The target is N-acetylglutamate synthase from an unclassified Kitasatospora, possibly one domain of it: MNPRHLDYDGRRFHAPDGDRRTVAVYHQQDDLVWGEITGGAIRRGWTAGTRQPDGTLAMGYTFVLTTGEVVCGHTRNTPSLTPDGRIRLQETWHRYGPHPTTGTSTIEEITP
The starting binder is a 72-residue minibinder: MSEEELLRILREAQEKYYRSPPEEREAVREELRRKLGRIVPSEEAEEILAALSNSPEAFYVLIRQLEREAQQ

Where does the binder sit? It covers a patch of target strands and the loops beside them. The strands offer greasy and aromatic side chains (F63, L65, V71, W93), two charged ones (E69, R95) and a polar run from T101 to S105. The loops add D17 to D19, A41 and I42, T66 and T67, and P98 and H99.

What does the starting binder place there? On its helix 1, Q14 and E15 rest against the target's P100, Y18 lies on W93 and shares a backbone hydrogen bond with T104, and R19 hydrogen-bonds to T101 and T102. On helix 2, R25 hydrogen-bonds to T104. On helix 3, N54 meets D19. On helix 4, P56 touches W93, E57 reaches I42, F63, L65 and R95, Y60 covers L65 and V71, V61 covers L65 and T67, and R64 pairs with E69.

All structures and outcomes here are computed predictions; none has been measured. Each step is compared with the template, the best design so far, which at first is the starting binder.

What does E15K/V61I do to the template? It is expected to be a stronger binder, and it becomes the new template. On helix 4, I61 keeps V61's contacts with the target's L65 and T67 and adds A41, while neighboring Y60 now also touches R95. On helix 1, E15 gives up its contact with P100, and K15 finds no lasting partner. The larger greasy side chain at 61 probably helps, though the two mutations are not separated.

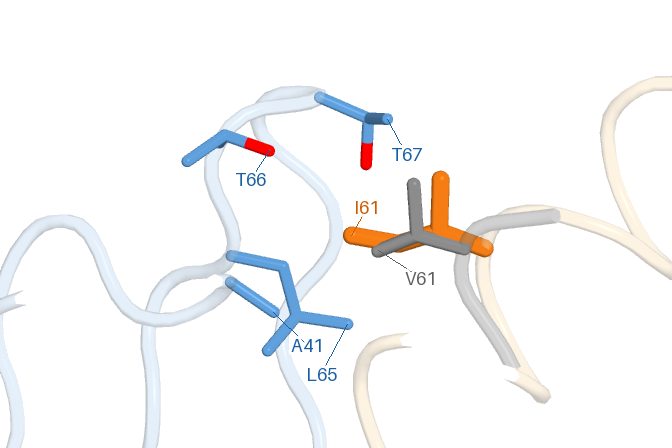
Close-up of V61I, with the old side chain in gray, the new one in orange and the target's A41, L65, T66 and T67 in blue. Throughout, dashed lines are the polar contacts of just the one model drawn; the discussion ignores those that don't recur across predictions.

What if two polar anchors are shortened, with Y18S/R25S? This step is expected to be a much weaker binder, so the template stays. In the template, Y18 lies on the target's W93 and R25 hydrogen-bonds to T104. The model finds no reliable placement for the variant. Serine is small and has neither an aromatic ring nor a charge, which probably costs contact at both positions.

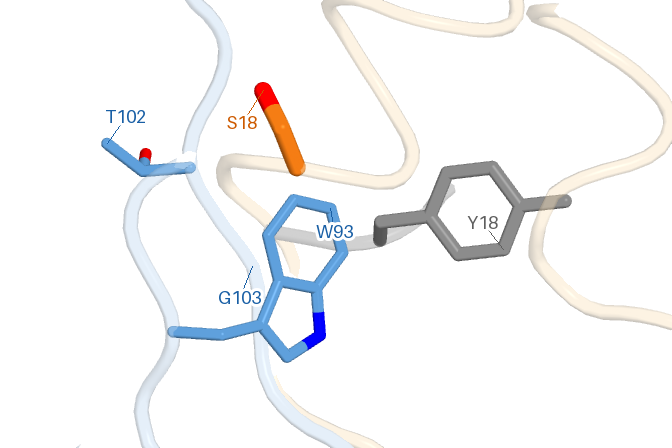
Close-up of Y18S, laid onto the earlier design's pose, with the target's W93, T102 and G103.

How does the interface take R25V/E57G? It scores far below the template, which is kept. R25, on helix 2, loses the side chain that hydrogen-bonds to the target's T104. E57, on helix 4, loses the one that lies against I42, F63 and L65. Valine cannot form R25's hydrogen bonds and glycine has no side chain to cover the strand, so either mutation could plausibly do harm. The variant's pose is too uncertain to divide the blame.

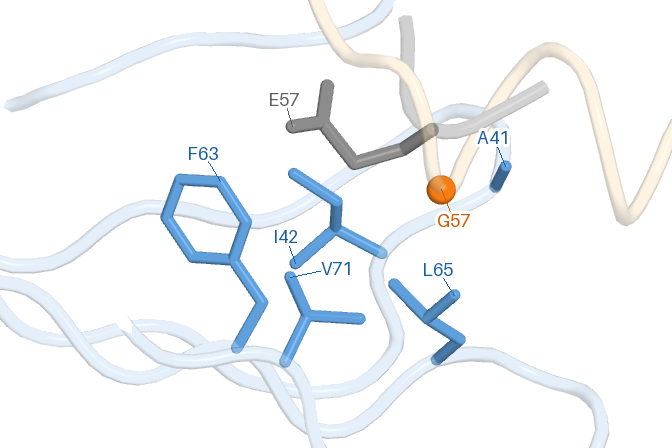
Close-up of E57G, with the target's A41, I42, F63, L65 and V71.

Can position 61 take a different greasy shape, as in Y18H/I61L? The pair is expected to be a much weaker binder, and the template is unchanged. I61 touches the target's A41, L65 and T67, and leucine is just as greasy but branches differently. Y18, against W93, becomes a smaller, more polar ring. The loss may owe more to Y18H, but this step cannot show it, since the variant is not placed with confidence.

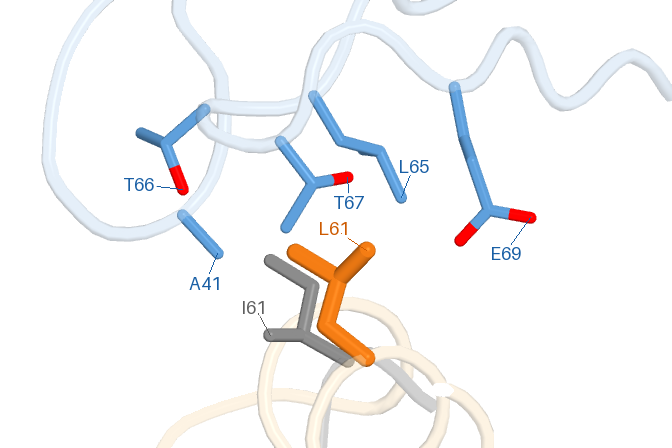
Close-up of I61L, laid onto the earlier design's pose, with the target's A41, L65, T66, T67 and E69.

What about larger or greasier replacements, R25L/E57Y? Again the variant scores far below the template, which remains in place. Leucine at 25 cannot replace the hydrogen bonds R25 makes to the target's T104. At 57, tyrosine brings a bulky ring where glutamate lies along I42, F63 and L65, and it also removes a negative charge. Which change matters more is open, because the modelled pose is unreliable.

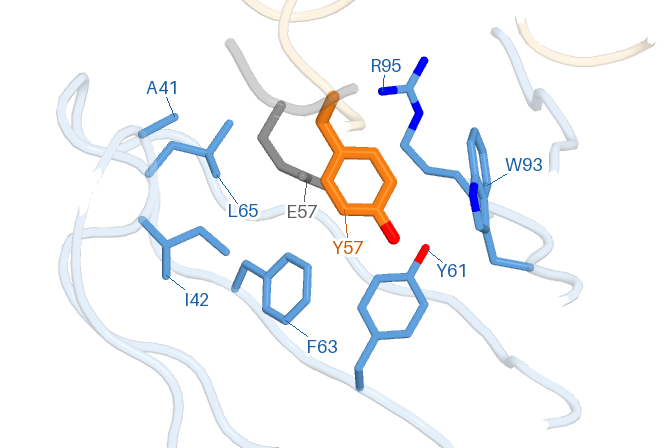
Close-up of E57Y, laid onto the earlier design's pose, with the target's A41, I42, Y61, F63, L65, W93 and R95.

Does a wider ring help next to a smaller neighbor, as in E57A/Y60W? This step is expected to be a much weaker binder, and the template holds. Y60 touches the target's L65, V71 and R95 and hydrogen-bonds to E69, while E57 covers I42, F63 and L65. Tryptophan is larger than tyrosine and alanine much smaller than glutamate, so the fit on helix 4 is probably disturbed, though no dependable pose shows how.

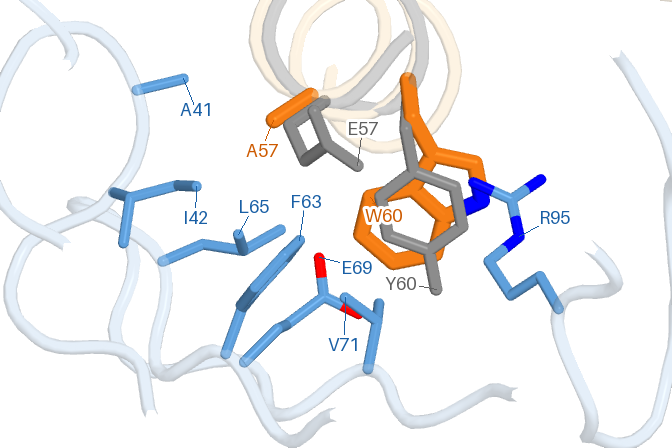
Close-up of Y60W and E57A, laid onto the earlier design's pose, with the target's A41, I42, F63, L65, E69, V71 and R95.

What follows from trimming both residues that touch W93, with Y18F/P56G? The result scores far below the template, so neither mutation is kept. Y18 and P56 approach the target's W93 from helix 1 and helix 4. Phenylalanine keeps the ring but drops the hydroxyl; glycine drops proline's side chain altogether. Losing P56's greasy surface is a likely cost, but the uncertain pose leaves the shares unknown.

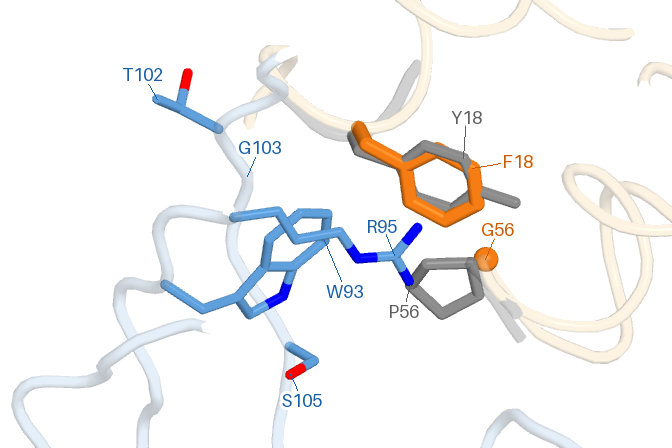
Close-up of Y18F and P56G, with the target's W93, R95, T102, G103 and S105.

Is the extra carbon at 61 worth having, as I61V/A70L asks? The variant is expected to be a weaker binder, a plain loss rather than a large one, and the template stays. V61 still covers the target's L65 and T67 but no longer reaches A41. A70, near the end of helix 4, has no lasting target contact, and neither does L70. Valine's smaller size is the likelier reason, and it agrees with the gain seen when V61I came in alongside E15K.

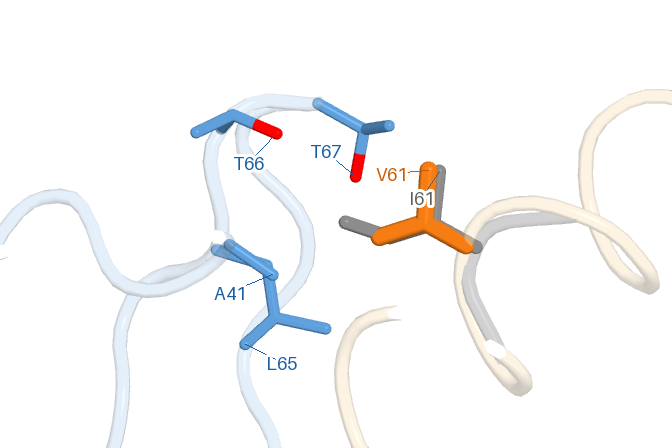
Close-up of I61V, with the target's A41, L65, T66 and T67.

Can a neutral side chain stand in for arginine, in R19Q/A58V? It scores far below the template and is not carried forward. Q19 keeps the hydrogen bond to the target's T102, and V58, like A58, only grazes A41. Nearby, Y60 loses R95 and I61 loses A41. Valine's added bulk may push helix 4 slightly out of place, but these modest changes do not fully explain so large a drop.

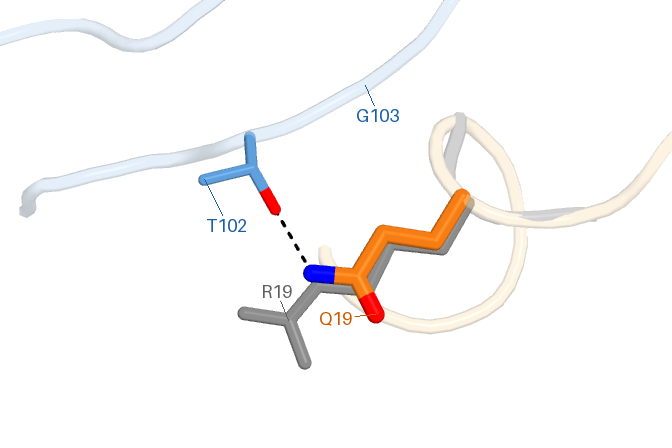
Close-up of R19Q, with the target's T102 and G103.

What does a polar side chain do at 61, in Y18H/I61N? The pair is expected to be a much weaker binder, and the template is retained. I61 sits on the target's A41, L65 and T67, and asparagine offers a polar group where greasy surface was in use. Y18H is present here as it was with I61L, so the damage cannot be pinned on position 61. The model gives no trustworthy placement.

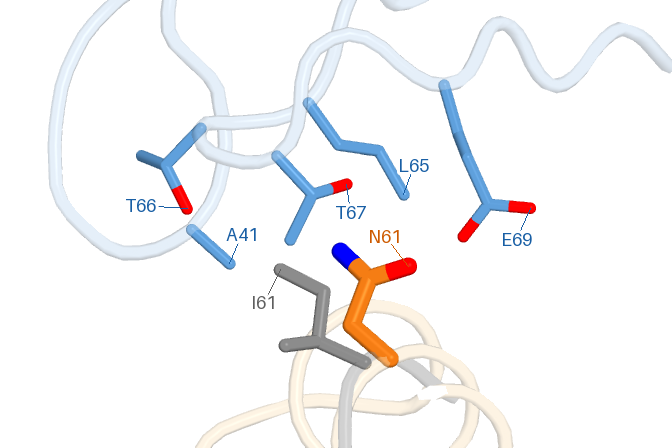
Close-up of I61N, laid onto the earlier design's pose, with the target's A41, L65, T66, T67 and E69.

How does the start of helix 4 respond to S53G/P56E? This step scores far below the template, which carries on. P56 lies against the target's W93, and glutamate swaps that compact greasy surface for a charged, flexible chain. S53, on helix 3, makes only slight contact with D17 and G18, so it has less to lose directly. The charge beside an aromatic residue is a plausible problem, but the pose is not settled.

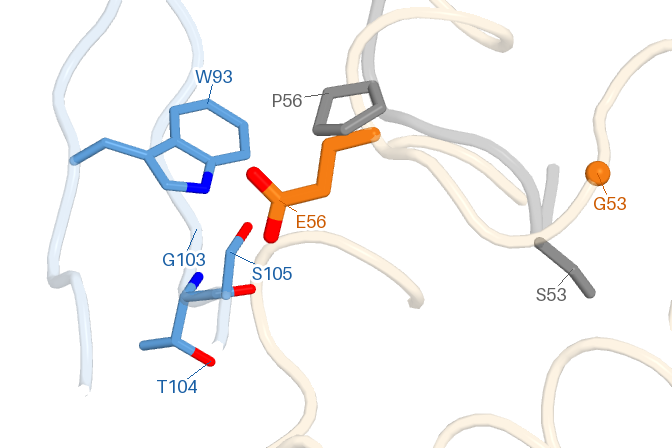
Close-up of P56E and S53G, laid onto the earlier design's pose, with the target's W93, G103, T104 and S105.

What if the charge at 64 is reversed, with A58P/R64E? The variant is expected to be a much weaker binder, and the template stands. R64 forms a salt bridge with the target's E69, and glutamate would set two negative charges near each other. Meanwhile A58P puts a proline inside helix 4, where it commonly disrupts the helix. Either could account for the loss, and no firm pose helps to choose.

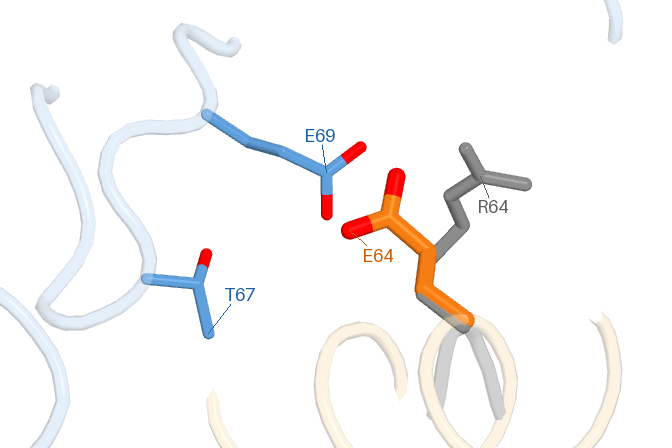
Close-up of R64E, laid onto the earlier design's pose, with the target's T67 and E69.

Does Y18 need its hydroxyl, as Y18F/I61V asks? The pair scores far below the template, so both mutations are dropped. F18 still lies on the target's W93 and keeps the backbone hydrogen bond with T104. V61 loses A41, as before, and Y60 loses R95. I61V with A70L cost less, which hints that Y18F adds harm of its own, but the contacts listed for F18 do not show why.

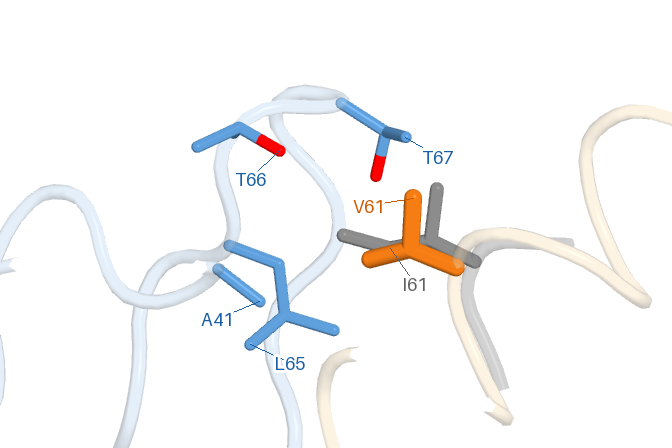
Close-up of I61V, with the target's A41, L65, T66 and T67.

Will R25Y/R64K keep enough of the two arginines' roles? It is expected to be a much weaker binder, and the template does not change. Tyrosine at 25 can still hydrogen-bond but carries no charge, while R25 hydrogen-bonds to the target's T104. Lysine at 64 keeps the positive charge that faces E69, so charge alone cannot explain a loss there. R25Y may be the costlier half, but the uncertain pose leaves that unproven.

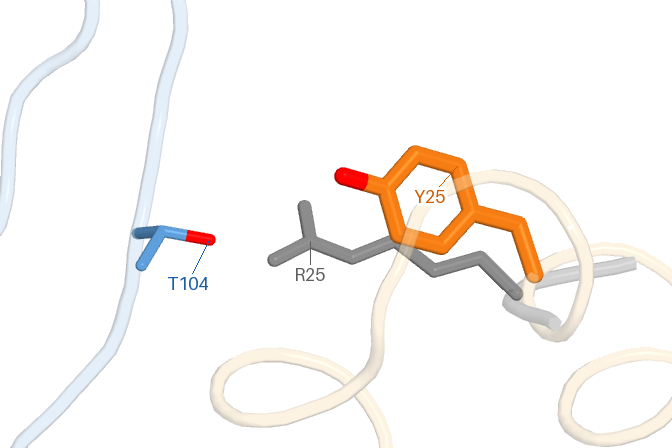
Close-up of R25Y, laid onto the earlier design's pose, with the target's T104.

Can greasy contact replace charge at 57, in R19K/E57L? The step scores far below the template, which is kept. L57 holds the same target contacts as E57, with I42, F63 and L65. K19 still touches T102 but no longer hydrogen-bonds to it. Elsewhere I61 loses A41, and R64 loses its packing against E69. The missing hydrogen bond may contribute, though R19Q kept one and fared no better, so the cause remains open.

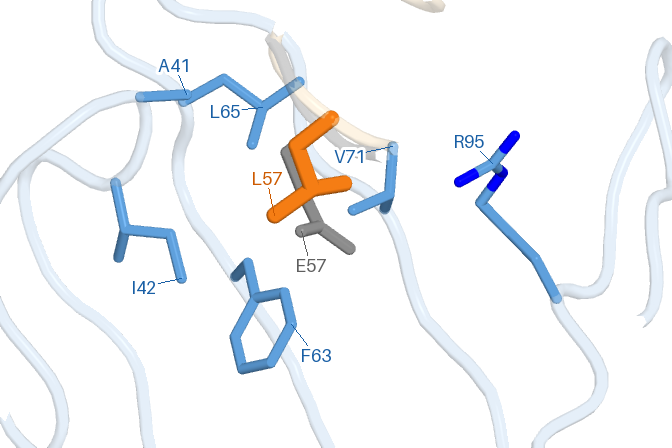
Close-up of E57L, with the target's A41, I42, F63, L65, V71 and R95.

What does the hydroxyl of Y60 contribute, as tested by S20G/Y60F? The variant is expected to be a weaker binder, though not drastically so, and the template stays. F60 still packs on the target's L65 and also on E69, but it loses the hydrogen bond to E69 and the contacts with V71 and R95. Position 20, in a loop, grazes T104 with either residue. Phenylalanine has no hydroxyl to hydrogen-bond with, which is the likeliest reason.

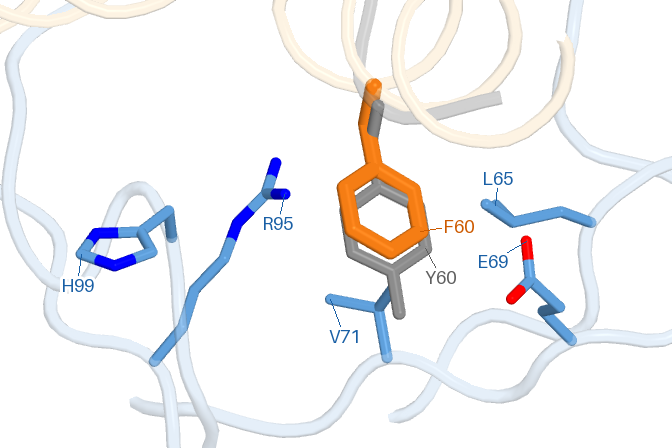
Close-up of Y60F, with the target's L65, E69, V71, R95 and H99.

What do two added negative charges do, in Q14E/N54D? This step is expected to be a stronger binder, and it becomes the new template. Q14 only packs on the target's T101; E14 keeps that contact and adds a salt bridge with R95 and a hydrogen bond to H99. D54 keeps N54's packing and backbone hydrogen bond with D19, but now sits close to that residue's like charge. R19 also regains T101, and Y60 and I63 reach H99. The new pairing with R95 probably drives the gain, though the mutations were not tested apart.

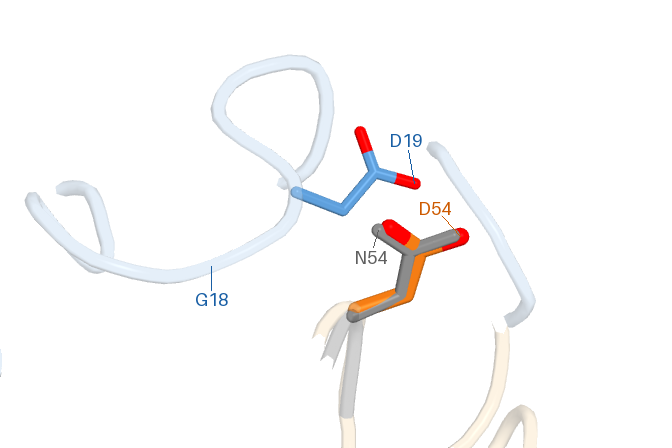
Close-up of N54D, with the target's G18 and D19.

Which design comes out best overall? It is the starting binder with Q14E/E15K/N54D/V61I, expected to be a much stronger binder than the start, with a confidently modelled interface: MSEEELLRILREAEKKYYRSPPEEREAVREELRRKLGRIVPSEEAEEILAALSDSPEAFYILIRQLEREAQQ

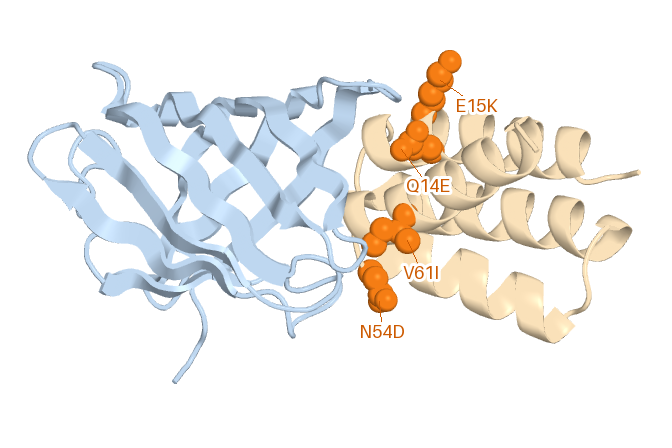
The whole final complex, with the target in pale blue, the binder in pale orange and the side chains that differ from the start as orange spheres.

What does this target want from a binder? The predictions favor a helix 1 that brings E14 to the target's R95 and H99, Y18 to W93, and R19 to T101 and T102. They favor arginine at 25, hydrogen-bonded to T104: serine, valine, leucine and tyrosine all came with large losses, each alongside a second mutation.

On helix 4, they favor P56 against W93, E57 along I42, F63 and L65, a tyrosine at 60 that can both pack and hydrogen-bond to E69, isoleucine at 61 beside A41, L65 and T67, and R64 opposite E69. Position 54 works as asparagine or aspartate, but the value of aspartate is uncertain, given D19's matching charge.

What is best avoided? The predictions speak against losing the ring or hydroxyl at 18, replacing E57 with a small, greasy or aromatic residue, and trading the tyrosine at 60 for phenylalanine or tryptophan. They also disfavor polar or smaller side chains at 61, and changes to A58 or R64. Most of these warnings come from paired mutations, so they are best read as cautions about positions, not as proven costs of single changes.